Substitutions in a minibinder against ZapA

A phenylalanine, with two aspartates just before it and a lysine just after, sits on a helix of the cell division protein ZapA from Lachnospiraceae. This protein is the target, and the binder is a helical miniprotein of 66 residues.

Target sequence: MSSKNTVTVVIGGKVTTLSGYESEEYLQRVAAYLNHKMNELSEIKGWNRMTAELKNTLLALNIADDYFKARNQAEVFDEDLQNKDKELYELKQQIVELQMELDELTSPDELPSGKDKYKSSRNH

Starting binder: MSDDDRDDEARRMGRLLLEEFRRIVRDNGLDPSDPDDRRLIEALRDAMISFYRRFAESIRRLRARR

Backbone model:
Amino acid sequence: MSSKNTVTVVIGGKVTTLSGYESEEYLQRVAAYLNHKMNELSEIKGWNRMTAELKNTLLALNIADDYFKARNQAEVFDEDLQNKDKELYELKQQIVELQMELDELTSPDELPSGKDKYKSSRNH
Amino acid sequence: MSDDDRDDEARRMGRLLLEEFRRIVRDNGLDPSDPDDRRLIEALRDAMISFYRRFAESIRRLRARR
């Protein structure tokens, strides 16, 4: 039976209590991510004098931007995996076909075709 | 889902972002002729443009998958 975890973290210089069903390590990584984004945004001149609303809007937009960047990259990776799976399947089929041809060539009862009614000689 | 439906979704997001931009500038009393307020307006605009580009890219990739 899972239970909620309660973790105390620092976000934006303020002690904050988070709770949820995720691990404490995960909740600390979320706090670290938010602090990193806030630090990057703090380089905007005048950041310390912005209203809380404007600060929150800029933070939210940058998080949403990161989300779609990561989503777009995950879609590229998924396409690459699908292509590699297709190549692997094709190679496995080629191996099976080669194994079957080798088995036929090593059969001792293969008989030459000795007669012809028609002579188009196209073996080469 | 058609290519027109996805284009409509991107246009709807762009319009929502523009409406939100205007609201924030108005509600916070930001004056574009004030250099400090202009920096804040430009930071907000740049963040919205960056988000919109990635959102539109996500929609475009869905079209390309067929």
């Amino acid at each position: 039976m899972s239970s909620k975890n309660t973790v105390t973290v620092v976000i934006g210089g303020k002690v904050t209590t988070l709770s949820g069903y995720e691990s404490e390590e995960y909740l600390q990584r979320v706090a670290a991510y938010l602090n990193h984004k806030m630090n990057e945004l703090s380089e905007i001149k005048g950041w310390n004098r912005m209203t809380a609303e404007l600060k929150n809007t800029l933070l939210a937009l940058n998080i949403a931007d990161d989300y779609f960047k990561a989503r777009n990259q995950a879609e590229v990776f998924d396409e690459d995996l699908q292509n590699k799976d297709k190549e692997l399947y094709e190679l496995k089929q080629q191996i099976v076909e080669l194994q079957m041809e080798l088995d036929e060539l090593t059969s001792p009862d293969e008989l030459p075709s000795g007669k012809d009614k028609y002579k188009s000689s196209r073996n080469h | 889902m058609s290519d027109d439906d996805r284009d409509d979704e991107a246009r709807r997001m762009g319009r929502l972002l523009l409406e939100e931009f205007r609201r924030i500038v108005r509600d916070n009393g930001l004056d574009p002729s004030d250099p400090d307020d202009r920096r804040l307006i430009e930071a907000l605009r740049d963040a919205m443009i960056s988000f919109y580009r990635r959102f539109a890219e996500s929609i475009r990739r869905l079209r390309a998958r067929r």

What each sequence change does is inferred by computation, so neither the structures nor the outcomes are measured. Every mutant is made from the template, the best design so far, and compared with it. All substitutions are in the binder. The first template is the starting design, which has no reliably modelled position on ZapA.

What does F51N/E57Q, in the binder's second helix, do?

Prediction: Affinity is expected to fall. An aromatic ring and a negative charge give way to neutral amides. Neither template nor mutant docks convincingly, so no contacts explain the loss.

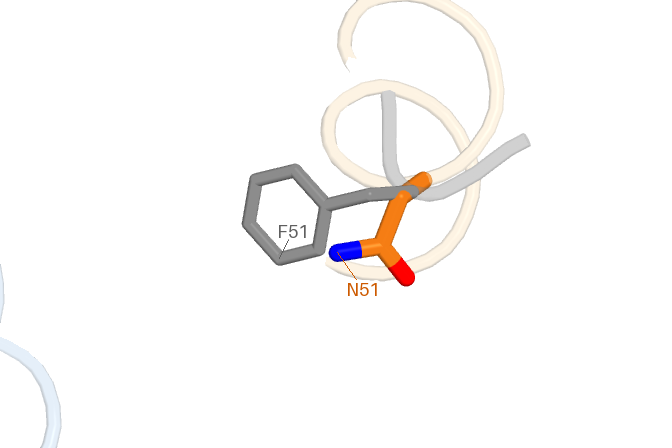
F51N, with the old binder laid onto the new pose, in the usual colours of gray for the old side chain, orange for the new and blue for target residues, though none is near enough to draw here. Only one of the repeated predictions is pictured each time, with dashes for its possible hydrogen bonds; some don't hold up in repeat predictions, and the text doesn't count them.

How does L40A/R54A/F55L/E57N, all in the second helix, fare?

Prediction: The set is expected to hurt. Alanine and leucine suit a helix, but these changes remove nonpolar bulk and charges of both signs. The binding mode stays uncertain, and so does the cause.

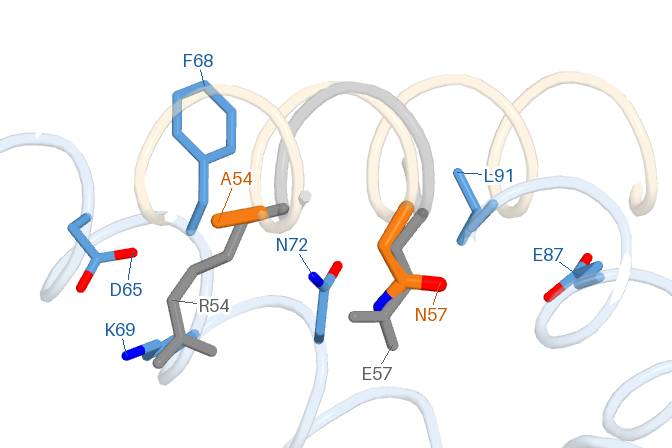
R54A and E57N, old binder overlaid on the new pose, with target Asp65, Phe68, Lys69 and Asn72.

What follows from I24V/D36E/L40P/R45G, spanning both helices?

Prediction: Predicted affinity falls. Proline lacks the backbone NH that a helix needs, and glycine adds flexibility, so the second helix may be destabilized. No dependable contacts are available to check that inference.

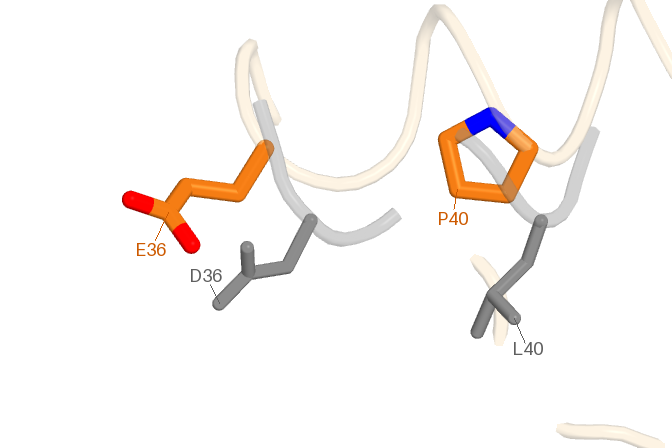
L40P and D36E, old binder overlaid on the new pose, with no target residue in range.

Does N28D alone, in the first helix, make a difference?

Prediction: Expected affinity stays about level. Aspartate keeps the shape of asparagine and adds a negative charge. The binder's placement remains unresolved, and the template is kept.

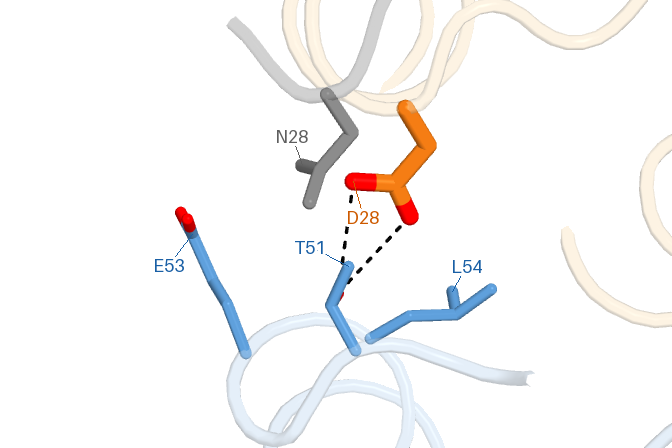
N28D with target Thr51, Glu53 and Leu54.

What about L17I/R23W/R39F/L44I, divided between the helices?

Prediction: Binding is predicted to weaken. Arginines become aromatics, and leucines become isoleucines, which branch closer to the backbone. The added nonpolar surface yields no credible docking.

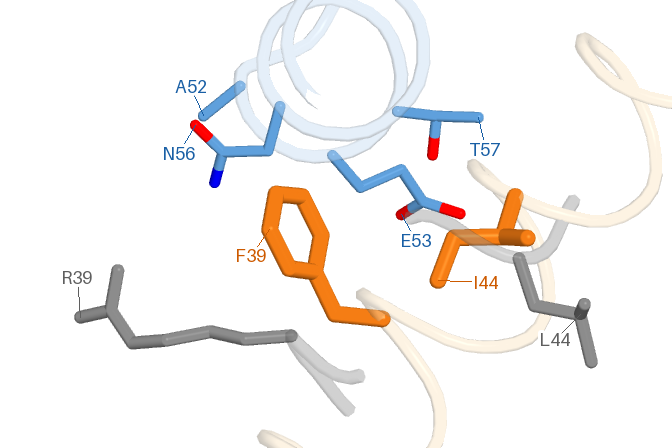
L44I and R39F, old binder overlaid on the new pose, with target Ala52, Glu53, Asn56 and Thr57.

How does the second helix take M48I?

Prediction: It is expected neither to help nor to hurt appreciably. A flexible nonpolar side chain becomes a stiffer one, with the pose unsettled before and after. Met48 stays in the template.

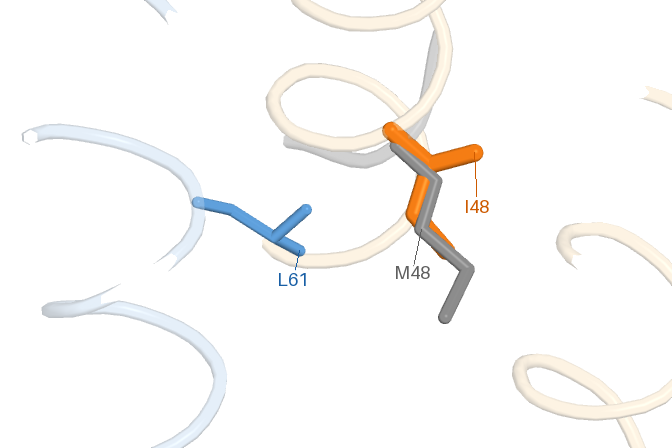
M48I with target Leu61.

What is the effect of N28Q/S50G/R54W/L62F?

Prediction: Modelled affinity drops. The first helix gets a longer amide, and the second gets a glycine and new aromatic rings. Glycine could loosen that helix, but no trustworthy interface points to a cause.

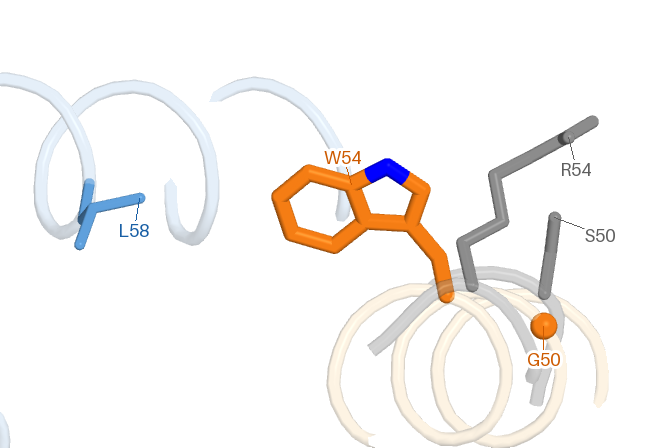
R54W and S50G, old binder overlaid on the new pose, with target Leu58.

And S50L/F51W/F55W/E57L, clustered in the second helix?

Prediction: These substitutions are expected to hurt. Phenylalanines grow into tryptophans, and polar residues become leucines. A larger greasy patch needs a matching shape on the target, and the model finds no clear fit.

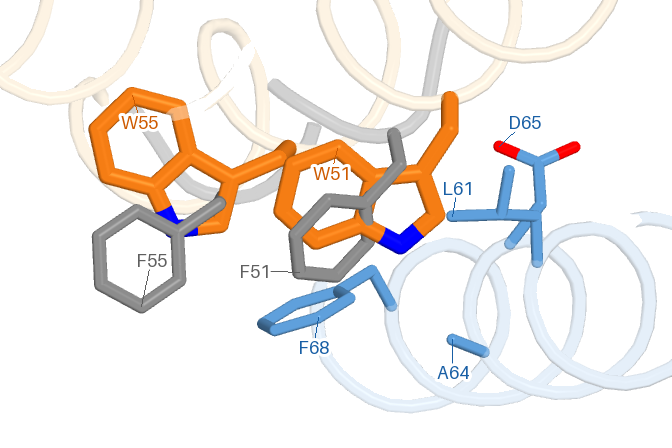
F51W and F55W with target Leu61, Ala64, Asp65 and Phe68.

Where does R23N/A47F/F51V/R61I lead?

Prediction: It lowers predicted affinity. Each helix loses a positive charge, and aromatic bulk moves one turn along the second helix, from position 51 to 47. The docking is too doubtful to say which matters.

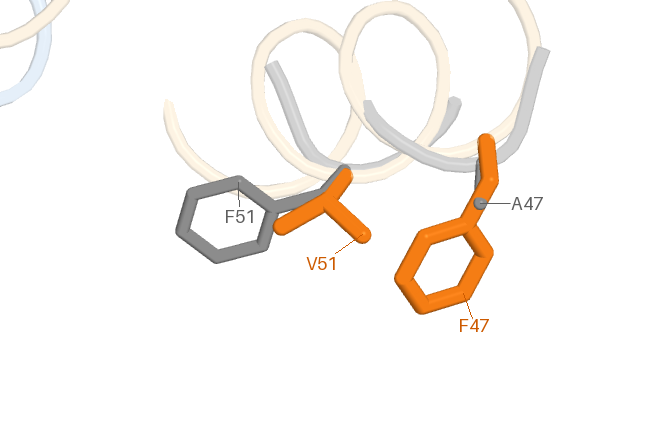
F51V and A47F, old binder overlaid on the new pose, with no target residue nearby.

What happens with L40I/L44Q/A47L/E57R in the second helix?

Prediction: Weaker binding is expected. Positions 40, 44 and 47 lie along one helical face, whose shape and polarity both change, while position 57 reverses charge. No reliable contacts separate these effects.

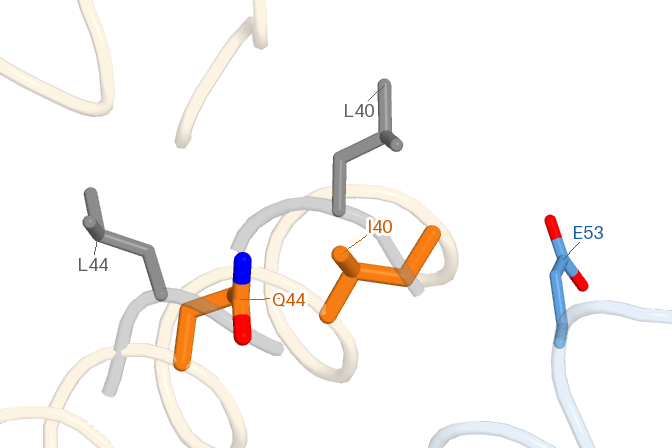
L40I and L44Q, old binder overlaid on the new pose, with target Glu53.

How does L17V/A47G/S50N/R54Q compare with the template?

Prediction: Computed affinity declines. Each new residue favors a helix less than the one it replaces, which may contribute. The binder still has no settled place on ZapA.

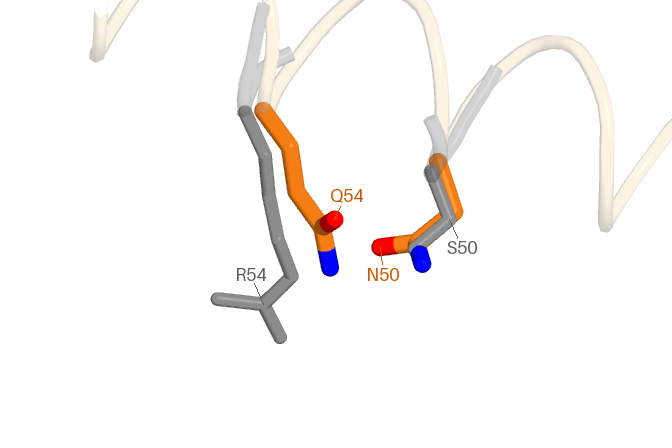
R54Q and S50N, old binder overlaid on the new pose, with no target residue close enough to show.

What does S58G do on its own?

Prediction: It is expected to hurt. The loss belongs to this position in the second helix, where glycine removes a hydroxyl and frees the backbone. Added flexibility is a plausible reason, though neither pose is firm enough to show it.

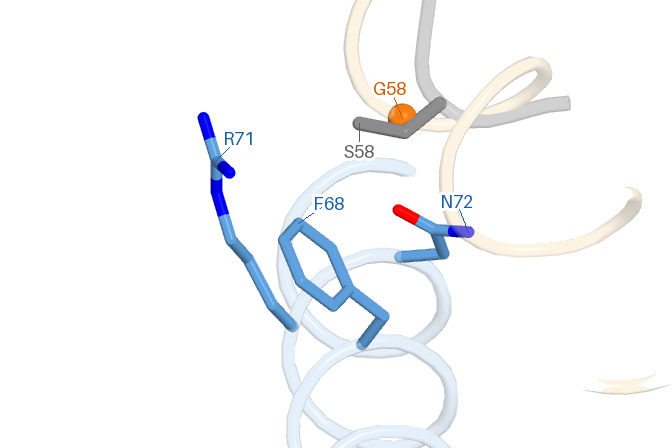
S58G with target Phe68, Arg71 and Asn72.

What comes of L17A/M48F/F55A/R61N?

Prediction: Predicted affinity goes down. Each helix has a large nonpolar residue cut to alanine, while the second also gains a ring at 48 and loses a charge at 61. Packing could suffer within the binder or against ZapA, and the uncertain models cannot say which.

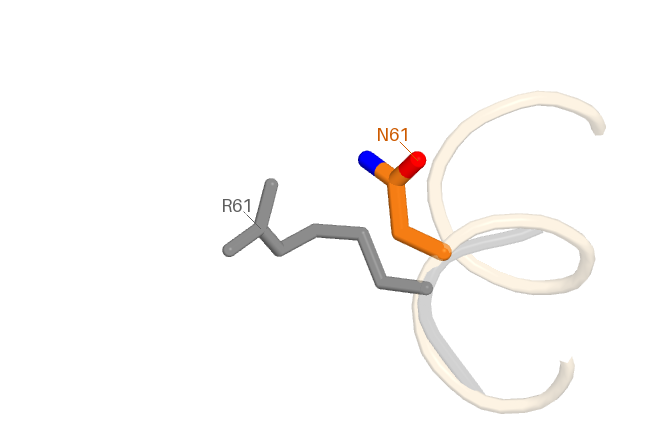
R61N, old binder overlaid on the new pose, with no target residue in range.

How about L17D/R23L, both in the first helix?

Prediction: The pair is expected to weaken binding. Aspartate is costly to bury and a poor helix former, and losing arginine makes the binder more negative still. With no dependable pose, these remain only possible causes.

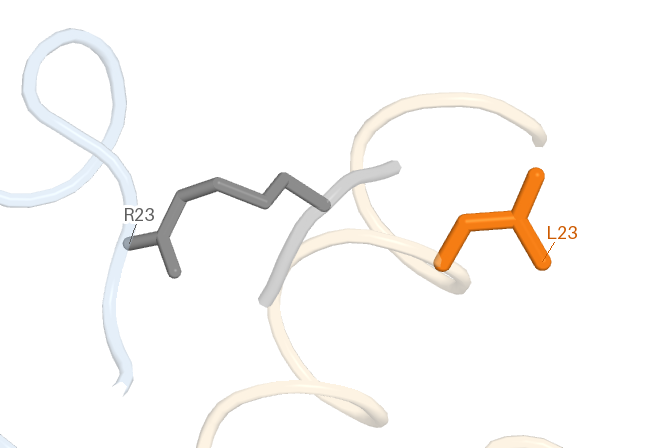
R23L, old binder overlaid on the new pose, with no target residue nearby.

What does D36I/L40Y/A47I/E57T do in the second helix?

Prediction: Affinity is predicted to fall. Acidic residues are lost, and the isoleucines and threonine all branch next to the backbone, which can crowd a helix. The docking remains ambiguous and offers no explanation.

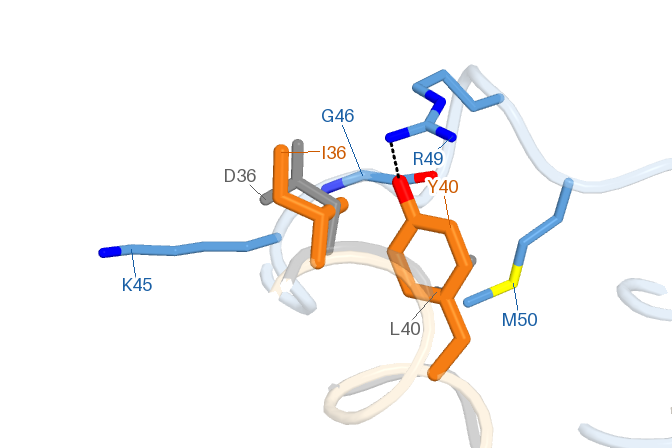
L40Y and D36I, old binder overlaid on the new pose, with target Lys45, Gly46, Arg49 and Met50.

What is the result of R23N/A47I, one substitution in each helix?

Prediction: This is expected to hurt, again without a credible pose. Every mutant altering Ala47 or Arg23 has fared worse than the template, but always with other substitutions present, so neither position can be singled out.

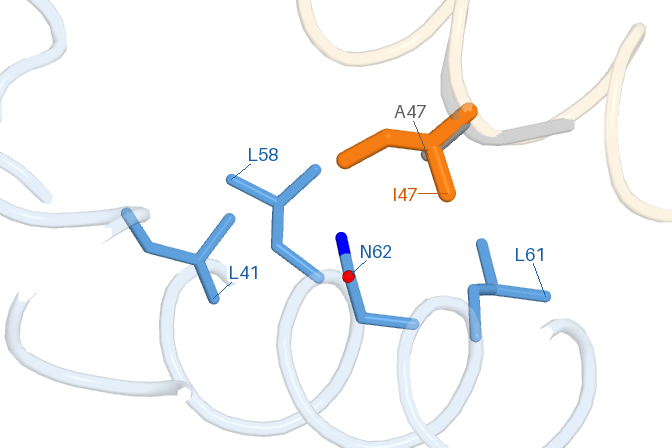
A47I, old binder overlaid on the new pose, with target Leu41, Leu58, Leu61 and Asn62.

What does A43I do in the second helix?

Prediction: Predicted affinity rises. The Ala43 template has no dependable pose, whereas the mutant docks with Ile43 against the target's Ile44, in a loop, and Leu58, in a helix. Isoleucine probably reaches a nonpolar patch that alanine's methyl group is too short to fill, helping to fix the binder in place. As the only substitution, A43I earns the credit, and this mutant becomes the template.

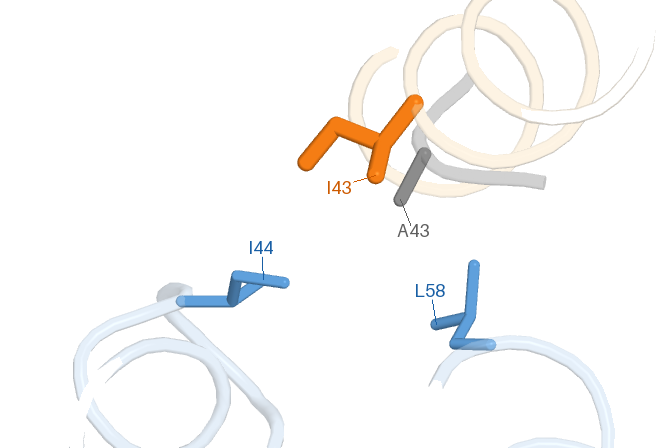
A43I with target Ile44 and Leu58.

How does L40Q/F55Y, also in the second helix, fare against this template?

Prediction: The pair is expected to help greatly. Binder Leu40 rests against the target's Met50, and Gln40 keeps that contact while also reaching target Leu54. Glutamine can lay its methylene groups on nonpolar neighbors and leave its amide in water, which may suit the edge of an interface.

Further along, binder Tyr55 lies against target Phe68 just as Phe55 does, so the aromatic contact survives the added hydroxyl. Binder Ser58 also gains a backbone hydrogen bond with target Asn72, suggesting that the helix seats better. The gain cannot be divided between the substitutions, and both enter the template.

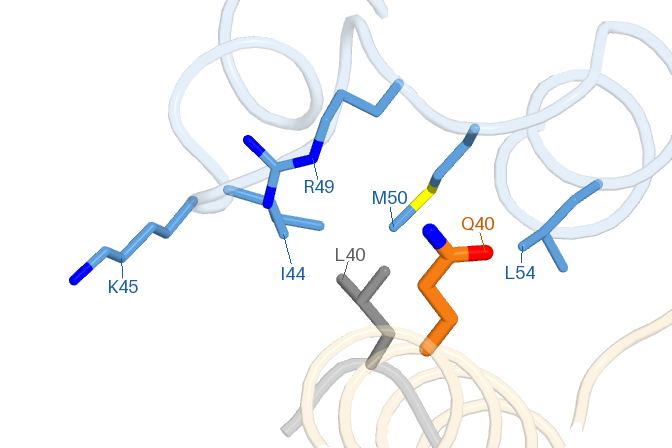
L40Q with target Ile44, Lys45, Arg49, Met50 and Leu54.

What follows from I24L/D36E/R39L/R54S, spanning both helices?

Prediction: Modelled affinity rises. In the first helix, Leu24 keeps the contact that Ile24 makes with target Thr57 and adds one with target Glu53. In the second, Asp36 only grazes target Arg49, while the longer Glu36 forms a salt bridge with it. Binder Arg39 hardly meets target Lys45, but Leu39 settles against it, plausibly because an uncharged side chain can approach lysine without repulsion.

Binder Arg54 lies across the target's Asp65, Phe68 and Lys69, forming a salt bridge with Asp65 but bringing its positive charge close to Lys69. Ser54 trades the salt bridge for a hydrogen bond to Asp65, and retains both the Phe68 contact and a backbone hydrogen bond with target Asn72. Elsewhere, binder Phe51 comes to rest on target Asp65, and binder Arg65 pairs with target Glu75.

Better matching of charges may explain the gain, though no substitution is isolated. D36E, and other neutral residues at 54, also appear in earlier mutants predicted to bind worse, so context probably matters. The whole set is carried forward.

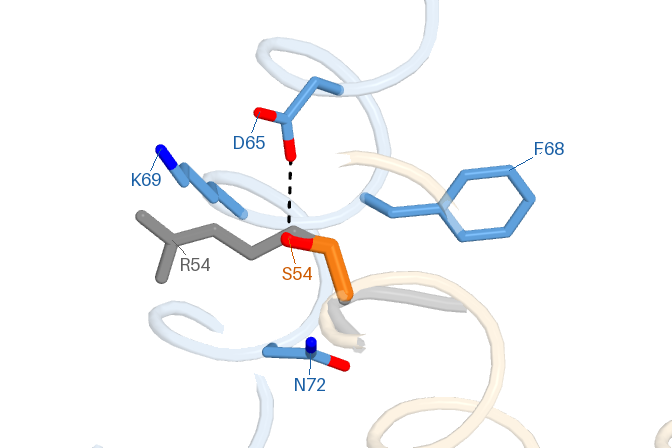
R54S with target Asp65, Phe68, Lys69 and Asn72.

The best design overall is therefore I24L/D36E/R39L/L40Q/A43I/R54S/F55Y. It has a confidently modelled interface and is predicted to bind far better than the starting design.

Final binder: MSDDDRDDEARRMGRLLLEEFRRLVRDNGLDPSDPEDRLQIEILRDAMISFYRSYAESIRRLRARR

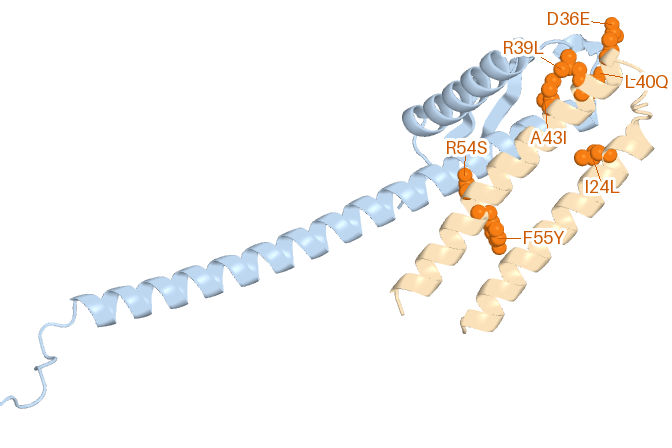
The whole final complex, with the target pale blue, the binder pale orange and side chains that differ from the start as orange spheres.

The predictions favor a binder whose second helix lays a largely nonpolar face along ZapA. The clearest preference is a bulky aliphatic residue at 43, where isoleucine meets the target's Ile44, Met50 and Leu58. Binder Gln40 and Leu44 cover target Leu54, and the small Ala47 and flexible Met48 meet target Leu61. Aromatic rings at binder positions 51 and 55 lie against target Phe68.

Around this core, the predictions favor matched polar groups. Binder Arg23, Glu36 and Arg65 form salt bridges with target Glu53, Arg49 and Glu75, respectively. The binder's small Ser50 and Ser54 hydrogen bond to target Asp65, and its Asn28 to target Thr51 and Glu53. Binder Leu24 and Leu39 add packing against target Thr57 and Lys45.

The predictions argue against glycine at binder position 58. More tentatively, since the evidence comes from combined substitutions, they discourage proline or glycine elsewhere in that helix, replacing Ala47, removing the rings at 51 and 55, adding hydrophobic bulk indiscriminately, and placing positive charges beside the target's Lys45 and Lys69.